Editing a minibinder against an organic solvent tolerance-like domain

The surface covered by the binder was a row of neighbouring strands and their connecting loops on a bacterial organic solvent tolerance-like N-terminal domain-containing protein. It mixed nonpolar and aromatic side chains with polar ones, and included several glycines, which leave the backbone open to approach.

The target sequence was: MKGMKTIFSVLPLMALGECTQHFGTTTCGPGQIQMLDVAGMVYIHDTTVIGETKINGTAHARNSQLNALELNGLGQFNQVLVKGAAKVVGYLEATQSQFNQLTVVAEQLLLDQTEVGPIRIQSHAGQGPVIWLKNGSHVKGNICFEGDKGTVKLNGGASISGQVINGQIIETSK

The starting design, a 63-residue minibinder, was: DDEDAAEQFIDALEELKDKIKFFPKENKRRLRRIYGVFVKRLAKKFPGKKKRLKKAFKELKKQ

Co-folded model of the target and the binder:
């Protein structure tokens, strides 16, 4: 279901929730929308996206539920649940959030008070990727560095249930 | 309002500048094209922010 750069609807616009777009900025919420496929600066608050969320740009999301996520750019999530497949190419910071699984093409990933299933890191030619797990963050599966050898930095009671494949764990006080 | 959205966009460019060097090469190219379109439109709509917009985008492109 490929949609427009704003809230796409094959049905008439209704009071289910909606996004507004101003000069490269898209703001969604509160409410429920069927899907999201936008570019630029995106703010999502108090929203449930039933289907796919595709963002090319910068996304700030809070107090929201997403299904499948494709983010190409910068993400800052707070109190977000991503129930479907999540892929981020670029950079993600997540706080007080939950991911069923997460695939990242990036050199850094920051999770704070965040619970996540398996993590796959698909680094590009460059330096070894670093995952920061902070303040009770928990990975409920393996962390797999599929390219360069990576580093997982733990602090604040963060933990991993599975194995770190092709990487090392460093516990820090930061 | 429209001016607040423009300020948020400039802040996002500056934030992205600090992180984009860690992005894959094709990802950088796509984002630069997308943001370039918005920078041009915003500079036309808000002439008083044009210099800051172009500076932020120029710095982003250097990464």
């Amino acid at each position: 279901m490929k949609g427009m750069k704003t809230i796409f609807s094959v049905l008439p616009l209704m009071a289910l929730g909606e996004c507004t777009q101003h000069f490269g900025t898209t703001t969604c919420g509160p409410g429920q929308i069927q899907m999201l496929d936008v570019a630029g600066m995106v703010y999502i608050h108090d929203t449930t996206v039933i289907g796919e969320t595709k963002i090319n740009g910068t996304a700030h999301a809070r107090n929201s539920q997403l299904n499948a996520l494709e983010l190409n750019g910068l993400g800052q999530f707070n109190q977000v649940l991503v129930k479907g497949a999540a892929k981020v190419v670029g950079y993600l910071e997540a706080t007080q959030s939950q991911f069923n699984q997460l695939t990242v093409v990036a050199e850094q990933l920051l999770l704070d008070q965040t619970e996540v299933g398996p993590i796959r890191i698909q680094s590009h030619a460059g330096q070894g990727p670093v995952i920061w797990l902070k303040n009770g963050s928990h990975v409920k599966g393996n962390i797999c560095f599929e390219g360069d050898k990576g580093t997982v930095k733990l602090n604040g009671g963060a933990s991993i249930s599975g194995q770190v494949i092709n990487g090392q764990i460093i516990e820090t006080s930061k | 309002d429209d001016e607040d959205a423009a300020e948020q966009f400039i802040d996002a460019l500056e934030e992205l500048k600090d992180k984009i060097k860690f992005f894959p090469k094709e990802n950088k190219r796509r984002l630069r094209r997308i943001y370039g379109v918005f920078v041009k439109r915003l500079a036309k709509k808000f002439p008083g922010k044009k210099k800051r917009l172009k500076k932020a985008f120029k710095e982003l492109k250097k990464q």

Nothing here was measured at the bench: the structures were predicted, and changes in binding were judged from those predictions.

The first mutant changed Lys45 to Trp in the binder's second helix. The starting design had no reliable placement on the target, so the lysine had no identifiable partners. The predicted effect was neutral, and the edit was dropped. Even with a large aromatic side chain here, the placement remained uncertain.

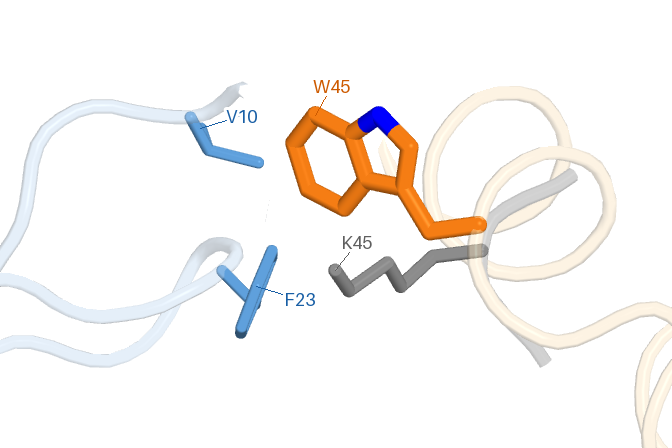
Lys45 to Trp, with the old side chain in gray, the new one in orange, and target Val10 and Phe23 in blue. In every panel, a dashed line is a polar contact in that particular model; some don't hold up in repeat predictions, and the text doesn't count them.

The next mutant combined Glu15 to Gln with Leu16 to Ile in the first helix, where contacts were likewise unassigned. The pair was expected to leave affinity about the same and was not kept. Removing a charge and reshaping a nonpolar side chain did not settle the binder anywhere.

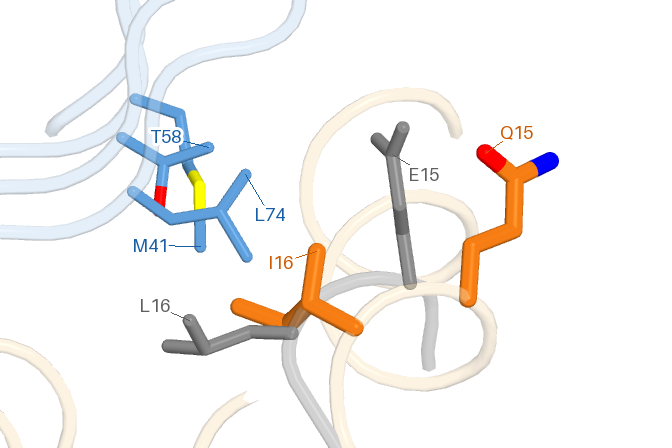
Leu16 to Ile and Glu15 to Gln near target Met41, Thr58 and Leu74, with the old binder laid onto the new pose.

Leu31 to Arg and Tyr35 to Asp replaced two second-helix residues, neither with established partners. The predicted effect was negative, so the starting design stayed. The mutant also lacked a dependable position. Charging two largely hydrophobic sites may have disturbed the fold or a potential binding face, but there were no contacts to confirm this.

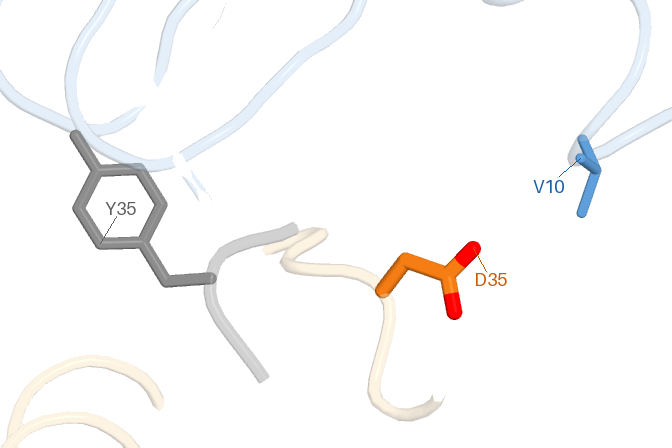
Tyr35 to Asp near target Val10, with the old binder laid onto the new pose.

Arg30 to Trp altered another second-helix residue whose contacts were unknown. Predicted affinity hardly moved, and the arginine was retained. Where the binder sat was still unresolved, leaving no structural explanation.

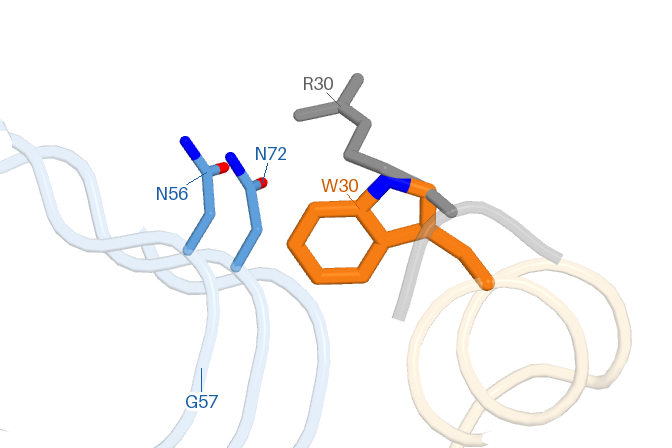
Arg30 to Trp, with target Asn56, Gly57 and Asn72.

Phe22 to Leu, at the end of the first helix, came together with Asn27 to Leu, early in the second. Neither old residue had defined contacts. This mutant was expected to enhance affinity greatly and became the best design so far. The binder now took a well-defined position: Leu22 lay against target Glu107 and hydrogen-bonded through its backbone to target His124, while Leu27 rested on target Asn72 and Val89. The leucines plausibly helped seat the turn between the helices, although their contributions could not be separated.

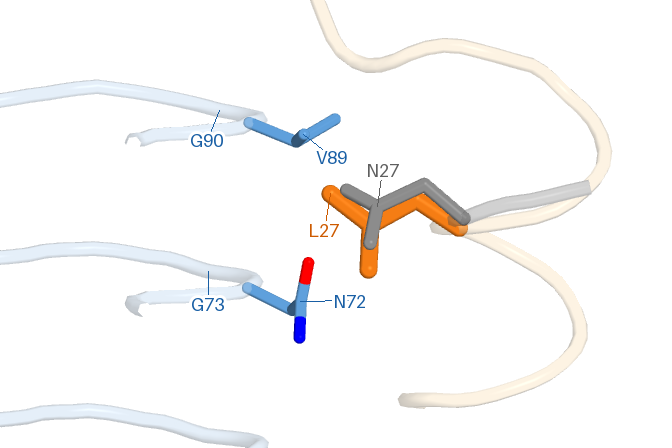
Asn27 to Leu, with target Asn72, Gly73, Val89 and Gly90.

On that background came Glu15 to Leu and Arg30 to Gln. Glu15 had hydrogen-bonded to target His60 and Gln76 and leaned on His60 and Leu74, while Arg30 had hydrogen-bonded to target Asn56. The edits were expected to reduce affinity and were discarded. Leu15 kept only the Leu74 contact, and Gln30 scarcely reached Asn56. Binder Phe23 gained a backbone hydrogen bond to target His124 but left Leu74, binder Ile34 met Asn56, and binder Ala5 lost its backbone hydrogen bond to target Thr25. Glutamine's shorter reach may have been costly, but that edit was not tested alone.

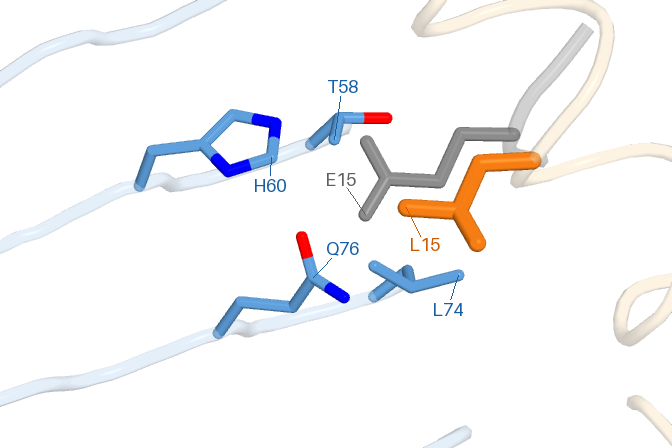
Glu15 to Leu, with target Thr58, His60, Leu74 and Gln76.

Another mutant paired Leu16 to Phe with Pro24 to Lys. Leu16 had touched target Leu74, and Pro24, in the loop between the helices, had sat against target Val89 and His124. The predicted effect was strongly negative, and the binder could no longer be placed reliably. Crowding by the larger ring, loss of proline's rigidity, or both could have been responsible.

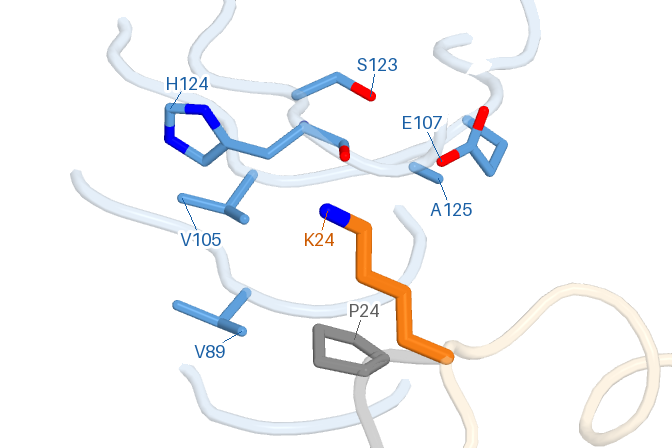
Pro24 to Lys, with target residues including Val89, Val105, Glu107 and His124.

Ala12 to Asn changed a small first-helix residue that touched target Met41. The predicted effect was positive, making this the best design so far. Asn12 still touched Met41, and binder Ala5 lost its backbone hydrogen bond to target Thr25. An amide might suit the nearby polar groups of target Tyr43 and His60, but this mutant's contacts did not explain the gain.

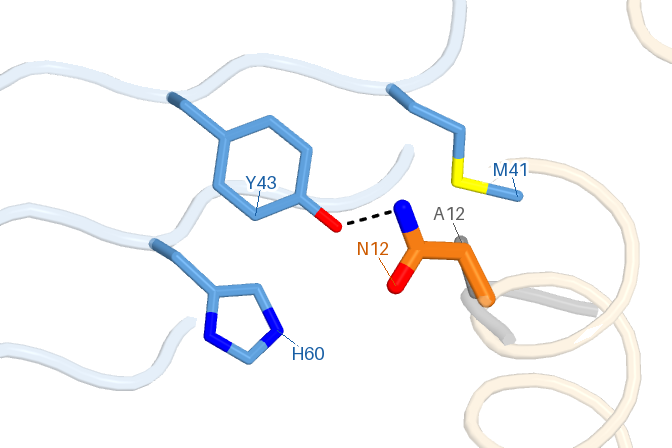
Ala12 to Asn, with target Met41, Tyr43 and His60.

In the binder's loop, Phe23 to Asp replaced a ring that had covered target Gly73, Leu74, Gly90 and Tyr91. A large reduction in affinity was expected, and the edit was rejected. The binder lost its defined placement. The glycines probably offered a flat floor for the ring, whereas a short, charged aspartate would cover little of it and be costly to pull out of water.

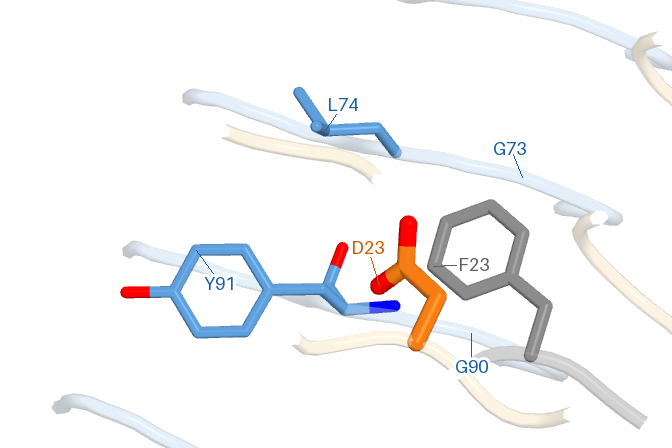
Binder Phe23 to Asp, with target Gly73, Leu74, Gly90 and Tyr91.

Glu7 to Asp and Gln8 to Ile followed in the first helix. Glu7 had made no lasting target contact, and Gln8 had only grazed target Thr25 and Tyr43. Expected affinity was essentially unchanged, so neither edit was carried forward. Asp7 remained unengaged, while Ile8 settled against Tyr43. That added contact was apparently not enough to give the pair an advantage.

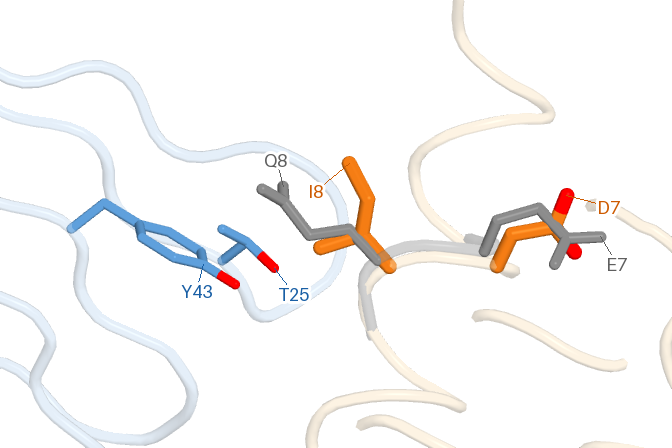
Gln8 to Ile and Glu7 to Asp, with target Thr25 and Tyr43.

Pro24 to Gly changed only the loop residue resting on target Val89 and His124. It was expected to reduce affinity sharply, and the proline stayed. Gly24 held no persistent contact, and binder Leu22 shifted from target Glu107 to Gln108. Proline supplies both a nonpolar ring and a constrained backbone, so glycine likely sacrificed contact and loop shape together.

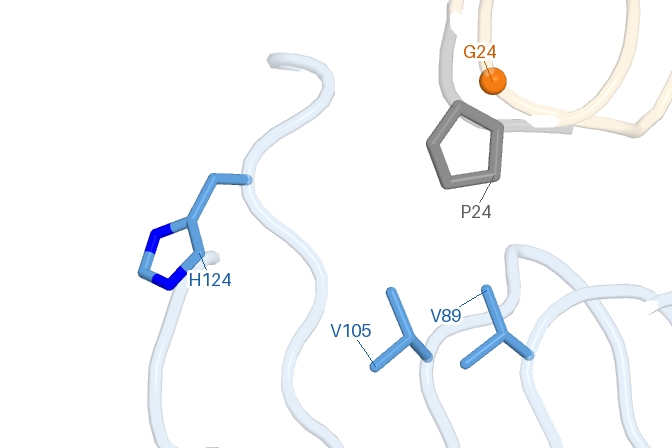
Pro24 to Gly, with target Val89, Val105 and His124.

Leu27 to Arg exchanged the side chain that lay on target Asn72 and Val89. Here the predicted effect was strongly negative, and leucine was retained. No trustworthy placement remained, probably because a long, charged side chain fitted poorly against the valine. This was consistent with a preference for a nonpolar residue at position 27.

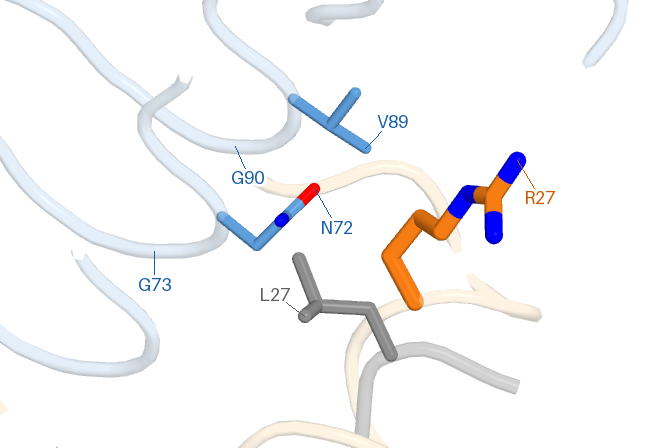
Leu27 to Arg, with target Asn72, Gly73, Val89 and Gly90.

Glu15 to Arg was then combined with Pro24 to Val. Glu15 had hydrogen-bonded to target His60 and touched Leu74, while Pro24 had met target Val89 and His124. The pair was expected to reduce affinity greatly and was set aside. Arg15 found no stable partner, and Val24 only brushed target Glu107. Binder Leu22 and Ile34 lost contact with target Glu107 and Ala39, respectively, and binder Tyr35 lost its hydrogen bond to the backbone of target Gly40. A hydrogen bond appeared from binder Asn12 to target His60, as did a salt bridge from binder Lys19 to target Glu93. Such scattered changes suggested that the whole binder had shifted, through either edit or both.

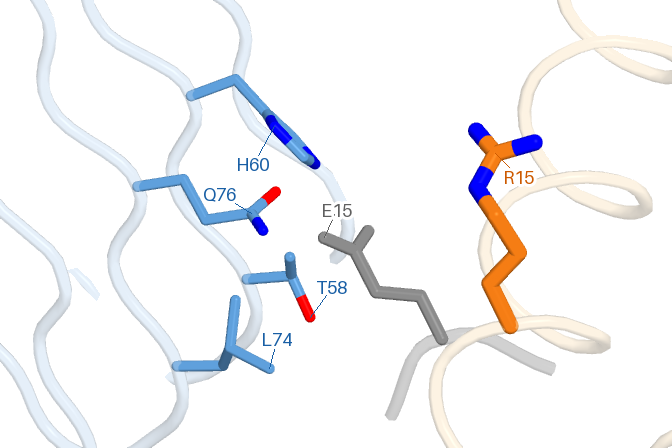
Glu15 to Arg, with target Thr58, His60, Leu74 and Gln76.

Arg41 to Glu reversed the charge of a second-helix residue with no sustained target contact. The predicted effect was negligible, and the edit was not adopted. Glu41 also stayed clear of the target, which probably explained the tolerance.

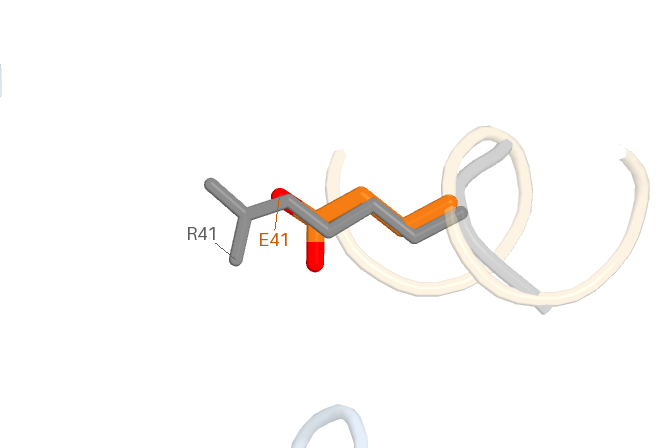
Arg41 to Glu, with no target residue close enough to be drawn.

The next mutant carried Phe9 to Tyr in the first helix and Phe23 to Leu in the loop. Phe9 had touched target Gly24, and binder Phe23 had covered target Gly73, Leu74, Gly90 and Tyr91. With a strongly negative predicted effect, it was not kept. Tyr9 reached target Met41 as well as Gly24, and Leu23 retained the ring's partners. Binder Glu15 lost target His60 and Leu74, binder Lys19 traded target Tyr91 for a salt bridge to target Glu93, and binder Leu22 gained Tyr91. Leucine may have fitted the flat patch less closely, or tyrosine's hydroxyl may have been awkward to accommodate. Touching the same residues need not mean fitting them equally well.

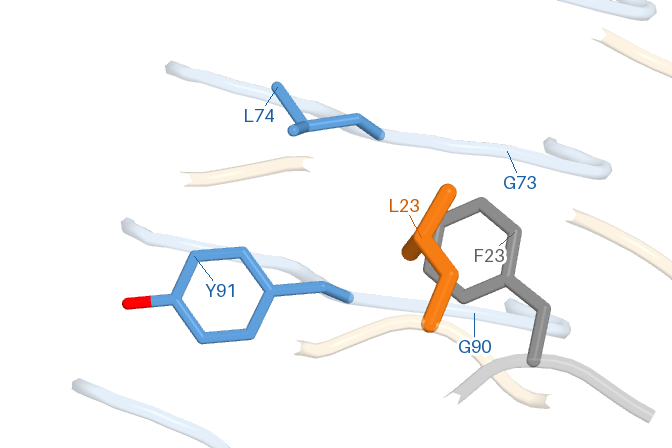
Binder Phe23 to Leu, with target Gly73, Leu74, Gly90 and Tyr91.

Phe9 to Leu was paired with Glu15 to Leu. Phe9 had rested on target Gly24, while Glu15 had touched target Leu74 and hydrogen-bonded to His60. This combination was expected to enhance affinity and became the best design so far. Leu9 lay against target Met41, and Leu15 against target Leu74 and Gln76. Binder Ala5 met target Phe23, and binder Gln8 and Asn12 gained hydrogen bonds to target Thr25 and His60, respectively, although binder Phe23 lost Leu74. The first helix seemed to have seated more snugly. Glu15 to Leu had earlier belonged to an unfavorable pair, so its value may have depended on the accompanying edit or on Asn12. Neither leucine could be credited alone.

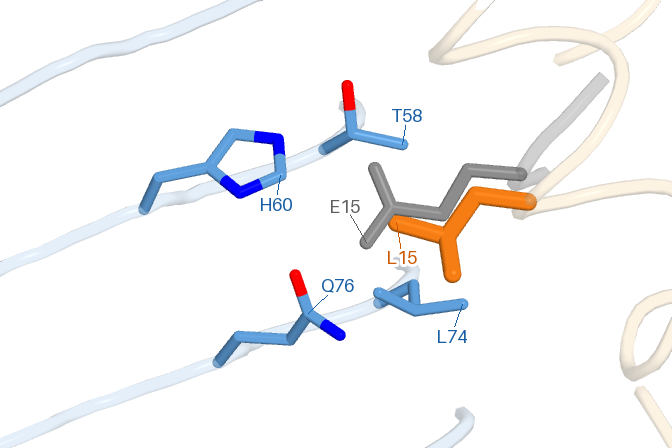
Glu15 to Leu, with target Thr58, His60, Leu74 and Gln76.

That mutant was the best overall, with a confidently modelled interface and far better predicted binding than the start. It carried Phe9 to Leu, Ala12 to Asn, Glu15 to Leu, Phe22 to Leu and Asn27 to Leu.

Its sequence was: DDEDAAEQLIDNLELLKDKIKLFPKELKRRLRRIYGVFVKRLAKKFPGKKKRLKKAFKELKKQ

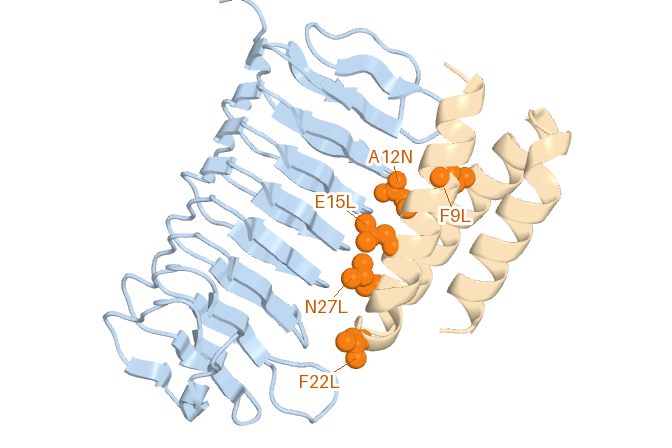
The final complex, with the target in pale blue, the binder in pale orange, and side chains that differ from the start as orange spheres.

The predictions most clearly favored a firm, nonpolar turn between the binder's helices. Leu22 lay beside target Glu107 and Gln108, the Phe23 ring over target Gly73, Gly90 and Tyr91, and Pro24 and Leu27 against target Val89. Backbone hydrogen bonds tied this turn to target His124.

Along the first helix, they favored leucines at positions 9, 15 and 16, covering the stretch from target Met41 to Leu74. Polar residues complemented them: Asn12 hydrogen-bonded to target Tyr43, Thr58 and His60, and binder Asp2, Gln8 and Lys19 to target His22, Thr25 and Gln108, respectively. On the second helix, Arg30 and Ile34 met target Asn56, Tyr35 and Phe38 covered target Gly40, and Leu42 and Lys45 touched target Phe23, though their individual importance was not established.

The predictions argued against charge at binder positions 23 and 27 and against replacing Pro24, while reversing the charge at position 41 offered nothing. Overall, they favored rings over the target's glycines, leucines against its nonpolar side chains, and polar groups where a hydrogen-bonding partner lay within reach.